Mutating a nanobody against a nucleotidyltransferase family protein

The target, a nucleotidyltransferase family protein from Catalimonadaceae: MSAPEQNAIIILAAGSSSRMGQPKQLLPFEGKTLLQRAAEEALKANTAEVWVVLGCNAEKIRGSAEKLPVKIVINSDWASGMGSSIRTGVHAALKSNASLEGICIMLTDQPYVNAKHLEKLIRTHSSTYKPLIASEYKGILGVPAYFHHTYFSALLQLKADQGARKLILKNQQDVTGIAFPQGITDIDTPEDYHLLKRQHNFT

The starting nanobody: EVQLVESGGGLVQPGGSLRLSCAASGGTISNYVMGWFRQAPGKEREFVAAIVTYDGETAYADSVKGRFTISADNSKNTAYLQMNSLKPEDTAVYYCAKYNDWYIDDWGQGTLVTVSS

Modelled complex:
């Protein structure tokens, strides 16, 4: 029987921020960077370990997360695609704790992802034993998503240009969707960020 | 829509050099990541090099480090790949790519590079 702390959260923060023109991980959000906000929500989700995968702009971004109780791994192969960052994060988490029950994968650019939702993804597996628990927004299944250890090999075999959503869509018979309409909001462009600022009345 | 047009491919002897160009139209490269990928016969497309045009950070596949140099000229809306010390295993169709954060949304048509004696 696994303890609740046998799950990890992996925050993928290795993306290039193409279209934004600056590292979006460092964009301010309510007195913190987007990365700090994501890490703090992941830490509140009451799981064992939180990993941050850096890549593009890693040295510029590292300082934003260094003082938080998260573990950092750098993917020097970030430019080959998201799959390489997923493999790096999963490999690091398993090297640290070979007994993980599951891994939840999330990004930094969905500003409304919170600890309550992350906990719900993990608890849905624990209560139903469904091996893939995905977020559902506007008919889309995606991240944040929980992967039971029976899917770790598949995560580690992702091709560089594939993401976690590929596994979700390929294995829909194993997926439970958790409604999260706010998950449709992601920050990809300066216009997205300006809208976020207006909605939250900050600079 | 963004169009990416590669040029500069051709036949070259081992040890030789080529410079590939990727001219973009219908959109700017200046806030994006631009990359080069290649596909040899019977193999999957593989990453070669990328440049972050807004700050100049570069990344290279291990197989090309020290031999290839990626660059970009934002004023000409063009990315370049300088290929030196070419080897027969560099023979491939080279594709220019424009990233969408983690993924590639825009590909060029490719330019063939053949390295043979």
């Amino acid at each position: 029987m696994s303890a609740p702390e046998q799950n990890a959260i992996i925050i993928l923060a290795a993306g290039s921020s193409s279209r934004m023109g600056q590292p979006k991980q460092l964009l301010p959000f309510e007195g913190k960077t987007l990365l700090q906000r994501a890490a703090e929500e992941a830490l509140k989700a009451n799981t064992a370990e939180v990993w941050v995968v850096l890549g593009c702009n890693a040295e510029k971004i590292r300082g934003s997360a260094e003082k938080l109780p998260v573990k950092i791994v750098i993917n020097s192969d970030w430019a080959s695609g998201m799959g390489s960052s997923i493999r790096t994060g999963v490999h690091a988490a398993l090297k640290s704790n070979a007994s993980l029950e599951g891994i939840c994968i999330m990004l930094t650019d969905q500003p409304y992802v919170n600890a309550k939702h992350l906990e719900k993804l993990i608890r849905t597996h624990s209560s139903t034993y469904k091996p893939l628990i995905a977020s559902e927004y506007k008919g889309i299944l995606g991240v944040p998503a929980y992967f039971h250890h029976t899917y770790f090999s598949a995560l580690l075999q992702l091709k560089a240009d594939q993401g976690a959503r590929k596994l979700i869509l390929k294995n829909q018979q194993d997926v439970t969707g958790i409604a999260f309409p706010q998950g449709i909001t992601d920050i990809d462009t300066p216009e997205d960020y300006h809208l976020l600022k207006r909605q939250h009345n900050f600079t | 829509e963004v169009q990416l047009v590669e040029s500069g491919g051709g036949l070259v002897q081992p040890g030789g050099s080529l410079r590939l160009s990727c001219a973009a139209s219908g959109g700017t490269i200046s806030n994006y990541v631009m990359g080069w990928f290649r596909q040899a016969p019977g193999k999957e497309r593989e990453f070669v090099a990328a440049i972050v045009t807004y700050d100049g950070e570069t990344a290279y596949a291990d197989s090309v480090k020290g031999r290839f140099t990626i660059s970009a000229d934002n004023s000409k809306n063009t990315a370049y790949l300088q290929m030196n010390s070419l080897k027969p295993e560099d023979t491939a169709v080279y594709y220019c790519a424009k990233y969408n954060d983690w993924y590639i949304d825009d590909w060029g048509q490719g330019t063939l590079v053949t390295v043979s004696s």

The site centred on a target loop running from Ala13 to Pro23, together with helical residues including Lys24, Trp78, Ala79 and Met82. All three of the nanobody's CDR loops touched it. Residues are numbered sequentially along each chain, not by an antibody scheme. All structures and binding changes described here are computational predictions, not observations. Each mutant was made from, and compared with, the best design so far, called the baseline.

1. Trp102Met, in CDR3, was expected to be a much weaker binder than the starting design. The tryptophan had lain against the target's Leu12, Ala14, Gly15, Met82 and Ser85, whereas the mutant could not be placed reliably on the target. Methionine is also hydrophobic, but its thin, flexible chain probably could not fill the space occupied by a broad ring.

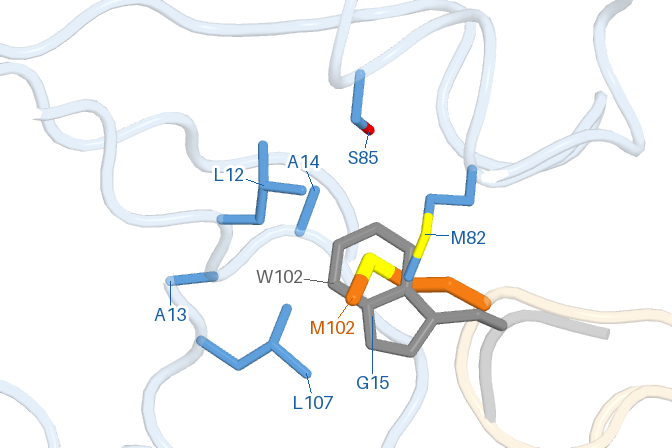
Trp102Met near target Leu12, Ala14, Gly15, Met82 and Ser85, with the old side chain gray, the new one orange and target residues blue. Here and below, any dashes link polar atoms that lie close in one sampled model; the text follows the consensus of the predictions, so the two can differ.

2. Ala59Thr/Asn100Glu gave what was expected to be a weaker binder. In CDR2, Ala59 had rested against target Trp78, while threonine only grazed Trp78 and Ser76. In CDR3, Glu100 replaced a hydrogen bond to target Arg19 with a salt bridge. Binder Val33 also lost its packing against target Ser18. The new charge pair evidently did not offset the losses, although neither mutation could be blamed individually.

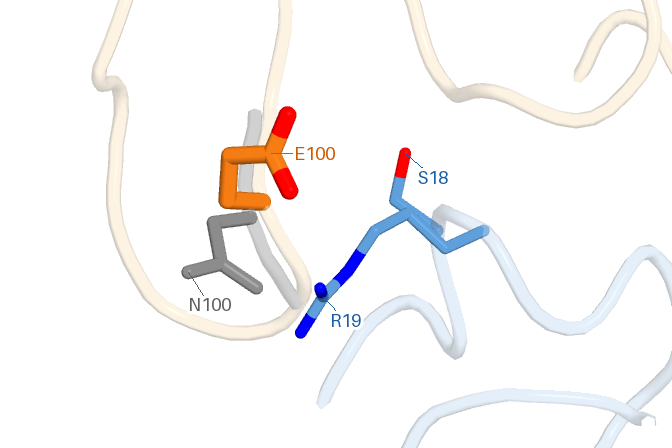
Asn100Glu beside target Ser18 and Arg19.

3. Tyr103Asp, in CDR3, was expected to be a stronger binder and became the baseline. The tyrosine had touched target Met82, but the aspartate made no lasting contact. Binder Asn100, meanwhile, gained a backbone hydrogen bond to target Ser16. Removing the ring may have let CDR3 settle more favorably, so the benefit was probably indirect.

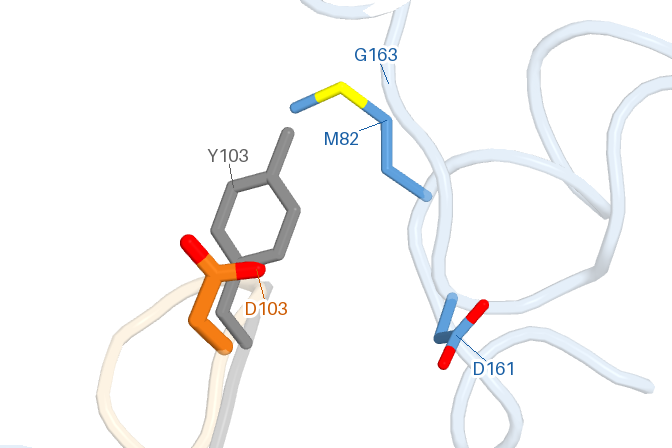
Tyr103Asp near target Met82, Asp161 and Gly163.

4. With Asp101Thr, in CDR3, a much weaker binder was expected. The aspartate had hydrogen-bonded to the backbone of target Ser16 and Ser17 and formed a salt bridge with target Lys24. Threonine kept a backbone bond to Ser16 and gained a hydrogen bond to target Asp188, but lost the Ser17 and Lys24 contacts. A carboxylate suits backbone amides and a neighboring lysine, which apparently outweighed repulsion from target Asp109 and Asp188.

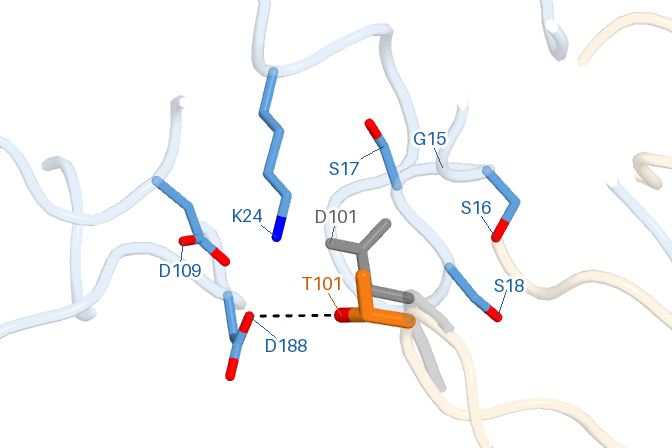
Asp101Thr among target Ser16, Ser17, Lys24, Asp109 and Asp188.

5. Tyr99Asp, also in CDR3, was expected to be a far weaker binder. The tyrosine had leaned on target Ala79 and hydrogen-bonded to its backbone, while its own backbone bonded to target Ser18. No dependable binding arrangement emerged for the mutant. Aspartate was probably too short to reach Ala79, and it offered a charge in place of an aromatic surface.

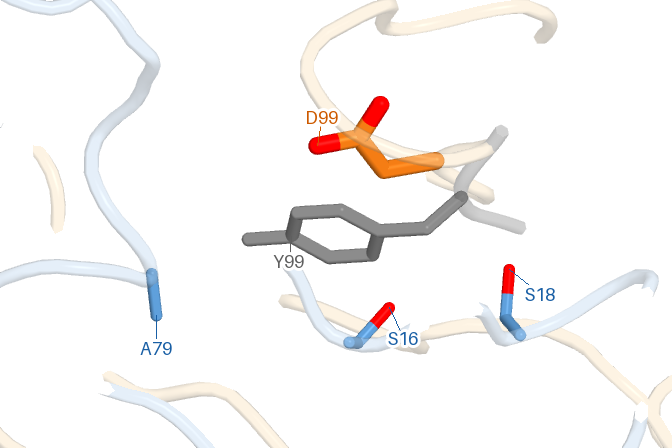
Tyr99Asp near target Ser16, Ser18 and Ala79.

6. Val33Ser, in CDR1, was likewise expected to be a much weaker binder. Serine exchanged the valine's packing against target Ser16 and Ser18 for hydrogen bonds to both. However, binder Asn31 lost its packing on target Gly21, and binder Tyr32 and Tyr99 lost contacts with Ser18. The hydroxyl may have disturbed its neighbors, or gained too little to repay the cost of shedding water.

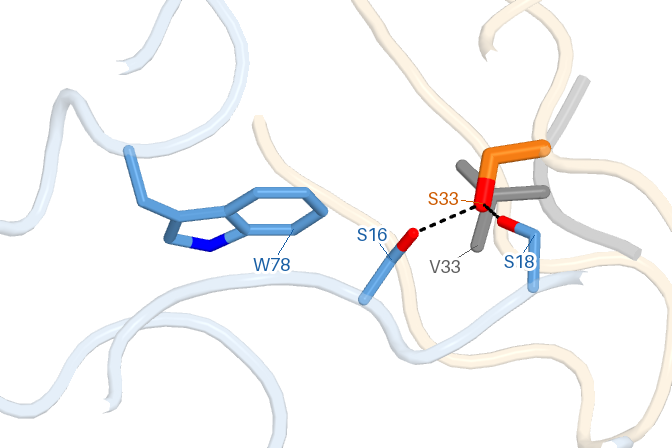
Val33Ser beside target Ser16, Ser18 and Trp78.

7. For Trp102Phe/Asp103Tyr, the expectation was a much weaker binder. Phe102 kept most of the tryptophan's contacts but did not reach target Ser85. Tyr103 regained contact with target Met82, and the bond from binder Asn100 to target Ser16 disappeared. Because this mutant also reversed an earlier gain, the cost of the smaller ring alone remained uncertain.

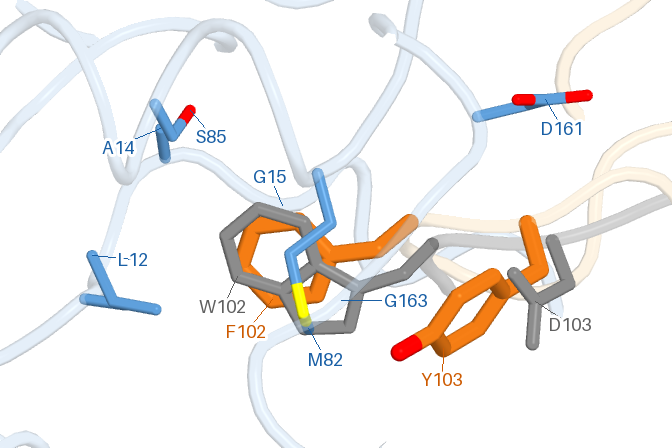
Trp102Phe/Asp103Tyr near target Leu12, Ala14, Gly15, Met82 and Ser85.

8. Tyr99Phe/Asp101Lys was expected to be a far weaker binder, and its position on the target was uncertain. Phenylalanine lacked the hydroxyl that had bonded to target Ala79, while lysine put a positive charge where aspartate had paired with target Lys24. The charge reversal was a plausible cause, but the two effects could not be separated.

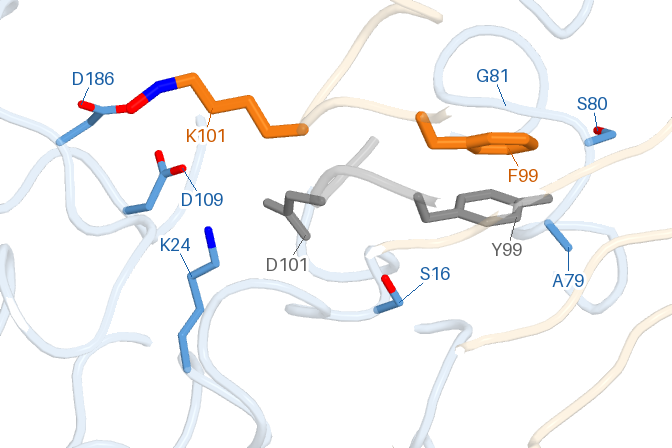
Tyr99Phe/Asp101Lys near target Ser16, Lys24, Ala79 and Asp109.

9. Tyr54Gln/Trp102Arg also yielded what was expected to be a much weaker binder, with no trustworthy model of the complex. In CDR2, Tyr54 had lain against target Gly21 and Gln22 and hydrogen-bonded to target Ser16 and Asn57. Glutamine removed that ring, and Arg102 brought a charge to the largely nonpolar patch around target Leu12 and Met82. Either change might have been enough.

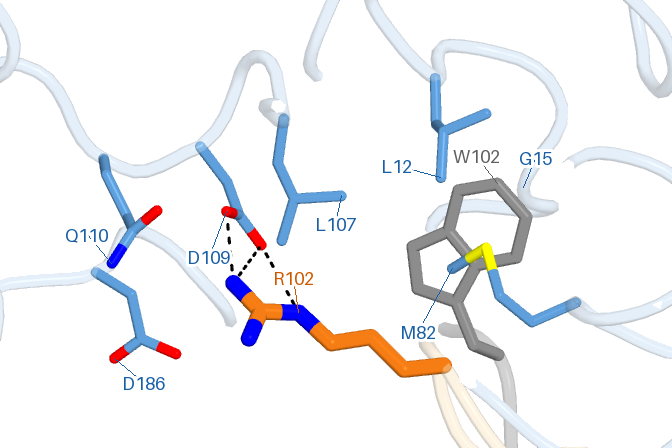
Trp102Arg near target Leu12, Met82, Leu107 and Asp109.

10. Val33Ala was expected to be a stronger binder, and it was carried forward alongside Asp103. Alanine gave up the valine's packing against target Ser16 and Ser18 but kept the backbone bond to Ser18. Binder Glu57 gained contact with target Cys56, and binder Asn100 lost its bond to Ser16. These shifts did not clearly explain the gain. Together with the serine result, the outcome suggested a position that favored a side chain both small and nonpolar.

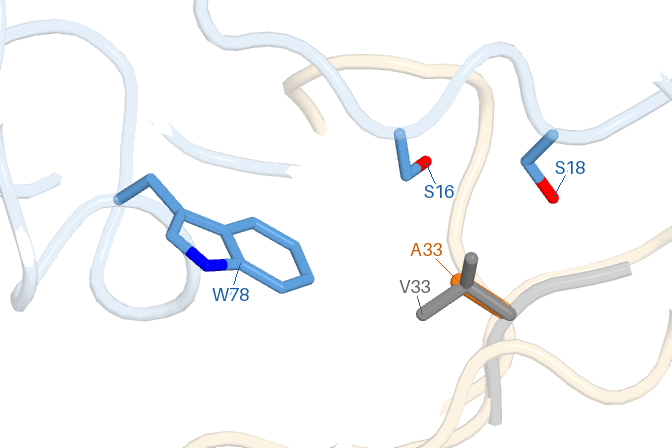
Val33Ala beside target Ser16, Ser18 and Trp78.

11. From Ala33Glu/Asp101Lys, a much weaker binder was expected. The mutant could not be positioned with any certainty. Glutamate added bulk and charge beside target Ser18, where alanine had needed little room, and lysine again removed the carboxylate partner of target Lys24. Both changes looked unfavorable, but their shares were unknown.

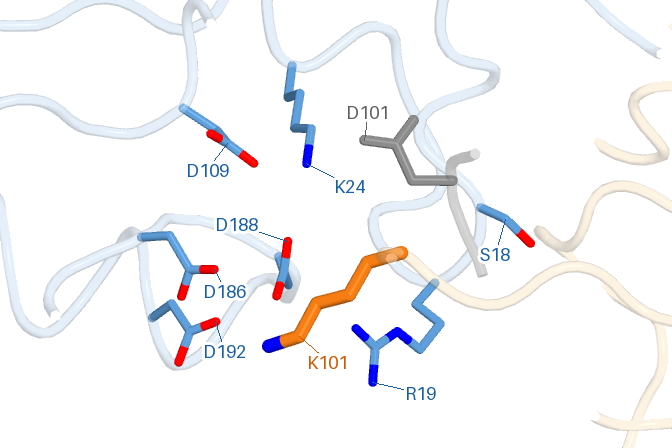
Asp101Lys, with the mutant laid onto the earlier design's pose, near target Lys24, Asp109, Asp186 and Asp188.

12. Tyr32Asp, in CDR1, was expected to be about as strong a binder as the baseline, and it was not kept. The ring's packing against target Ser18 and Arg19 gave way to hydrogen bonds with Ser18 and the Arg19 backbone. Binder Asn31 also gained a backbone bond to target Gly21. The polar contacts seemed roughly to replace the lost packing.

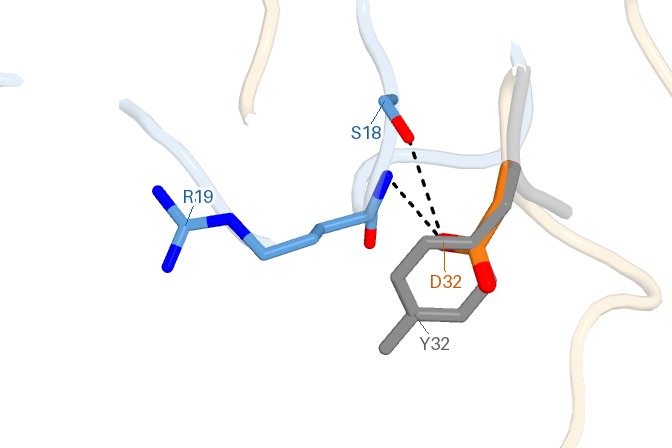
Tyr32Asp beside target Ser18 and Arg19.

13. Ala59Gly was expected to be a far weaker binder. Without the methyl group, contact with target Trp78 was lost, and binder Tyr54 no longer hydrogen-bonded to target Asn57. Glycine may have both left a gap and loosened CDR2.

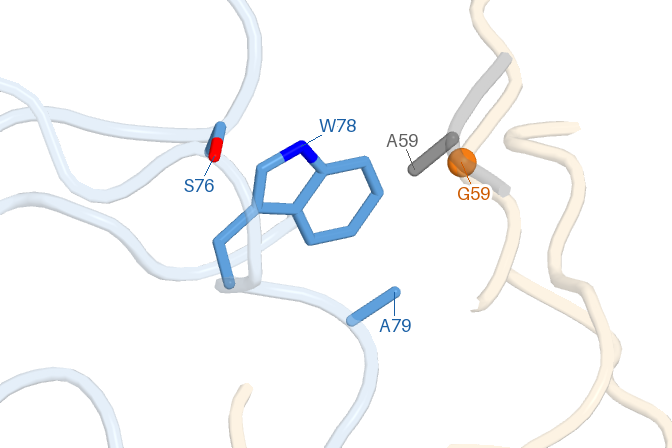
Ala59Gly near target Ser76, Trp78 and Ala79.

14. The combination Tyr32Asp/Asp55Asn was expected to be a stronger binder and became the baseline. Asp32 made the same hydrogen bonds as before. In CDR2, Asn55 traded a salt bridge with target Lys60 for a hydrogen bond to target Asn57, and binder Trp102 gained contact with target Ala13. Since Tyr32Asp alone had been neutral, the gain pointed to Asp55Asn, by itself or in concert with Asp32. An exposed salt bridge is often worth little, which may explain why this one was dispensable.

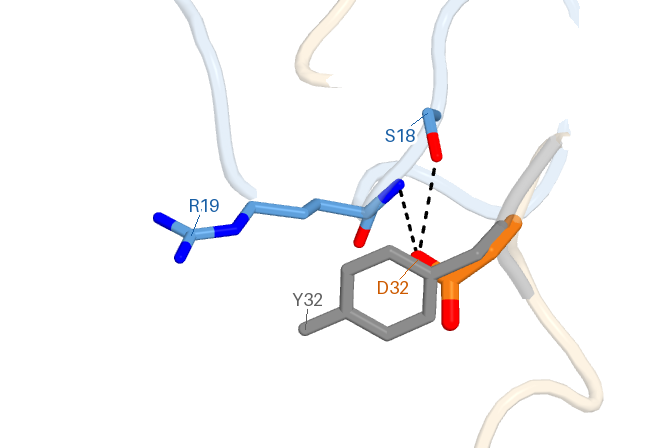
Tyr32Asp next to target Ser18 and Arg19.

15. Tyr54Lys was expected to be a much weaker binder, and no reliable bound arrangement was found. A flexible, charged lysine probably could not reproduce the ring's fit against target Gly21 and Gln22, or its hydrogen bonds to target Ser16 and Asn57.

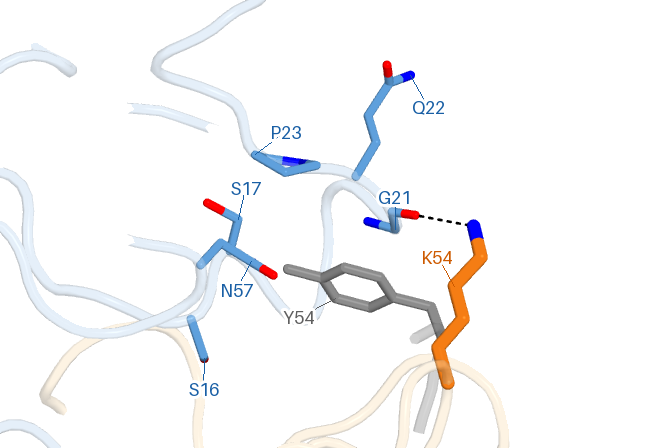
Tyr54Lys near target Ser16, Gly21, Gln22 and Asn57.

The best design overall was mutant 14, which carried Tyr32Asp/Val33Ala/Asp55Asn/Tyr103Asp. It was expected to be a much stronger binder than the starting nanobody, and its interface was modelled with confidence.

Its sequence: EVQLVESGGGLVQPGGSLRLSCAASGGTISNDAMGWFRQAPGKEREFVAAIVTYNGETAYADSVKGRFTISADNSKNTAYLQMNSLKPEDTAVYYCAKYNDWDIDDWGQGTLVTVSS

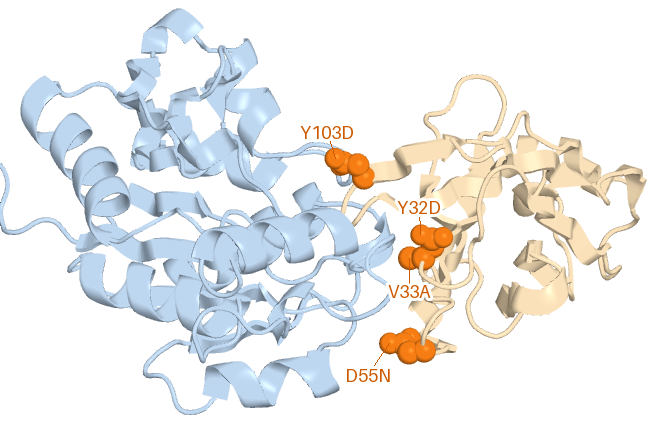
The final complex, with the target pale blue, the binder pale orange and side chains that differ from the start shown as orange spheres.

For this target, the predictions favored an interface carried by four binder side chains. Trp102 supplied a large ring for the patch around target Leu12 and Met82, and Asp101 a carboxylate for target Lys24 and the Ser16 and Ser17 backbone. Tyr99 and Tyr54 combined packing with hydrogen bonding, the former at target Ala79 and the latter at target Ser16, Gly21, Gln22 and Asn57.

Around these, the predictions favored alanine at binder position 33, beside target Ser18, and at position 59, against target Trp78. Aspartate was preferred to tyrosine at binder position 103, position 32 accepted either, and a neutral amide suited position 55 when paired with Asp32. The changes to avoid were replacing the three aromatic anchors with flexible or charged residues, removing the charge at 101, placing a polar group at 33 and stripping the methyl group from 59.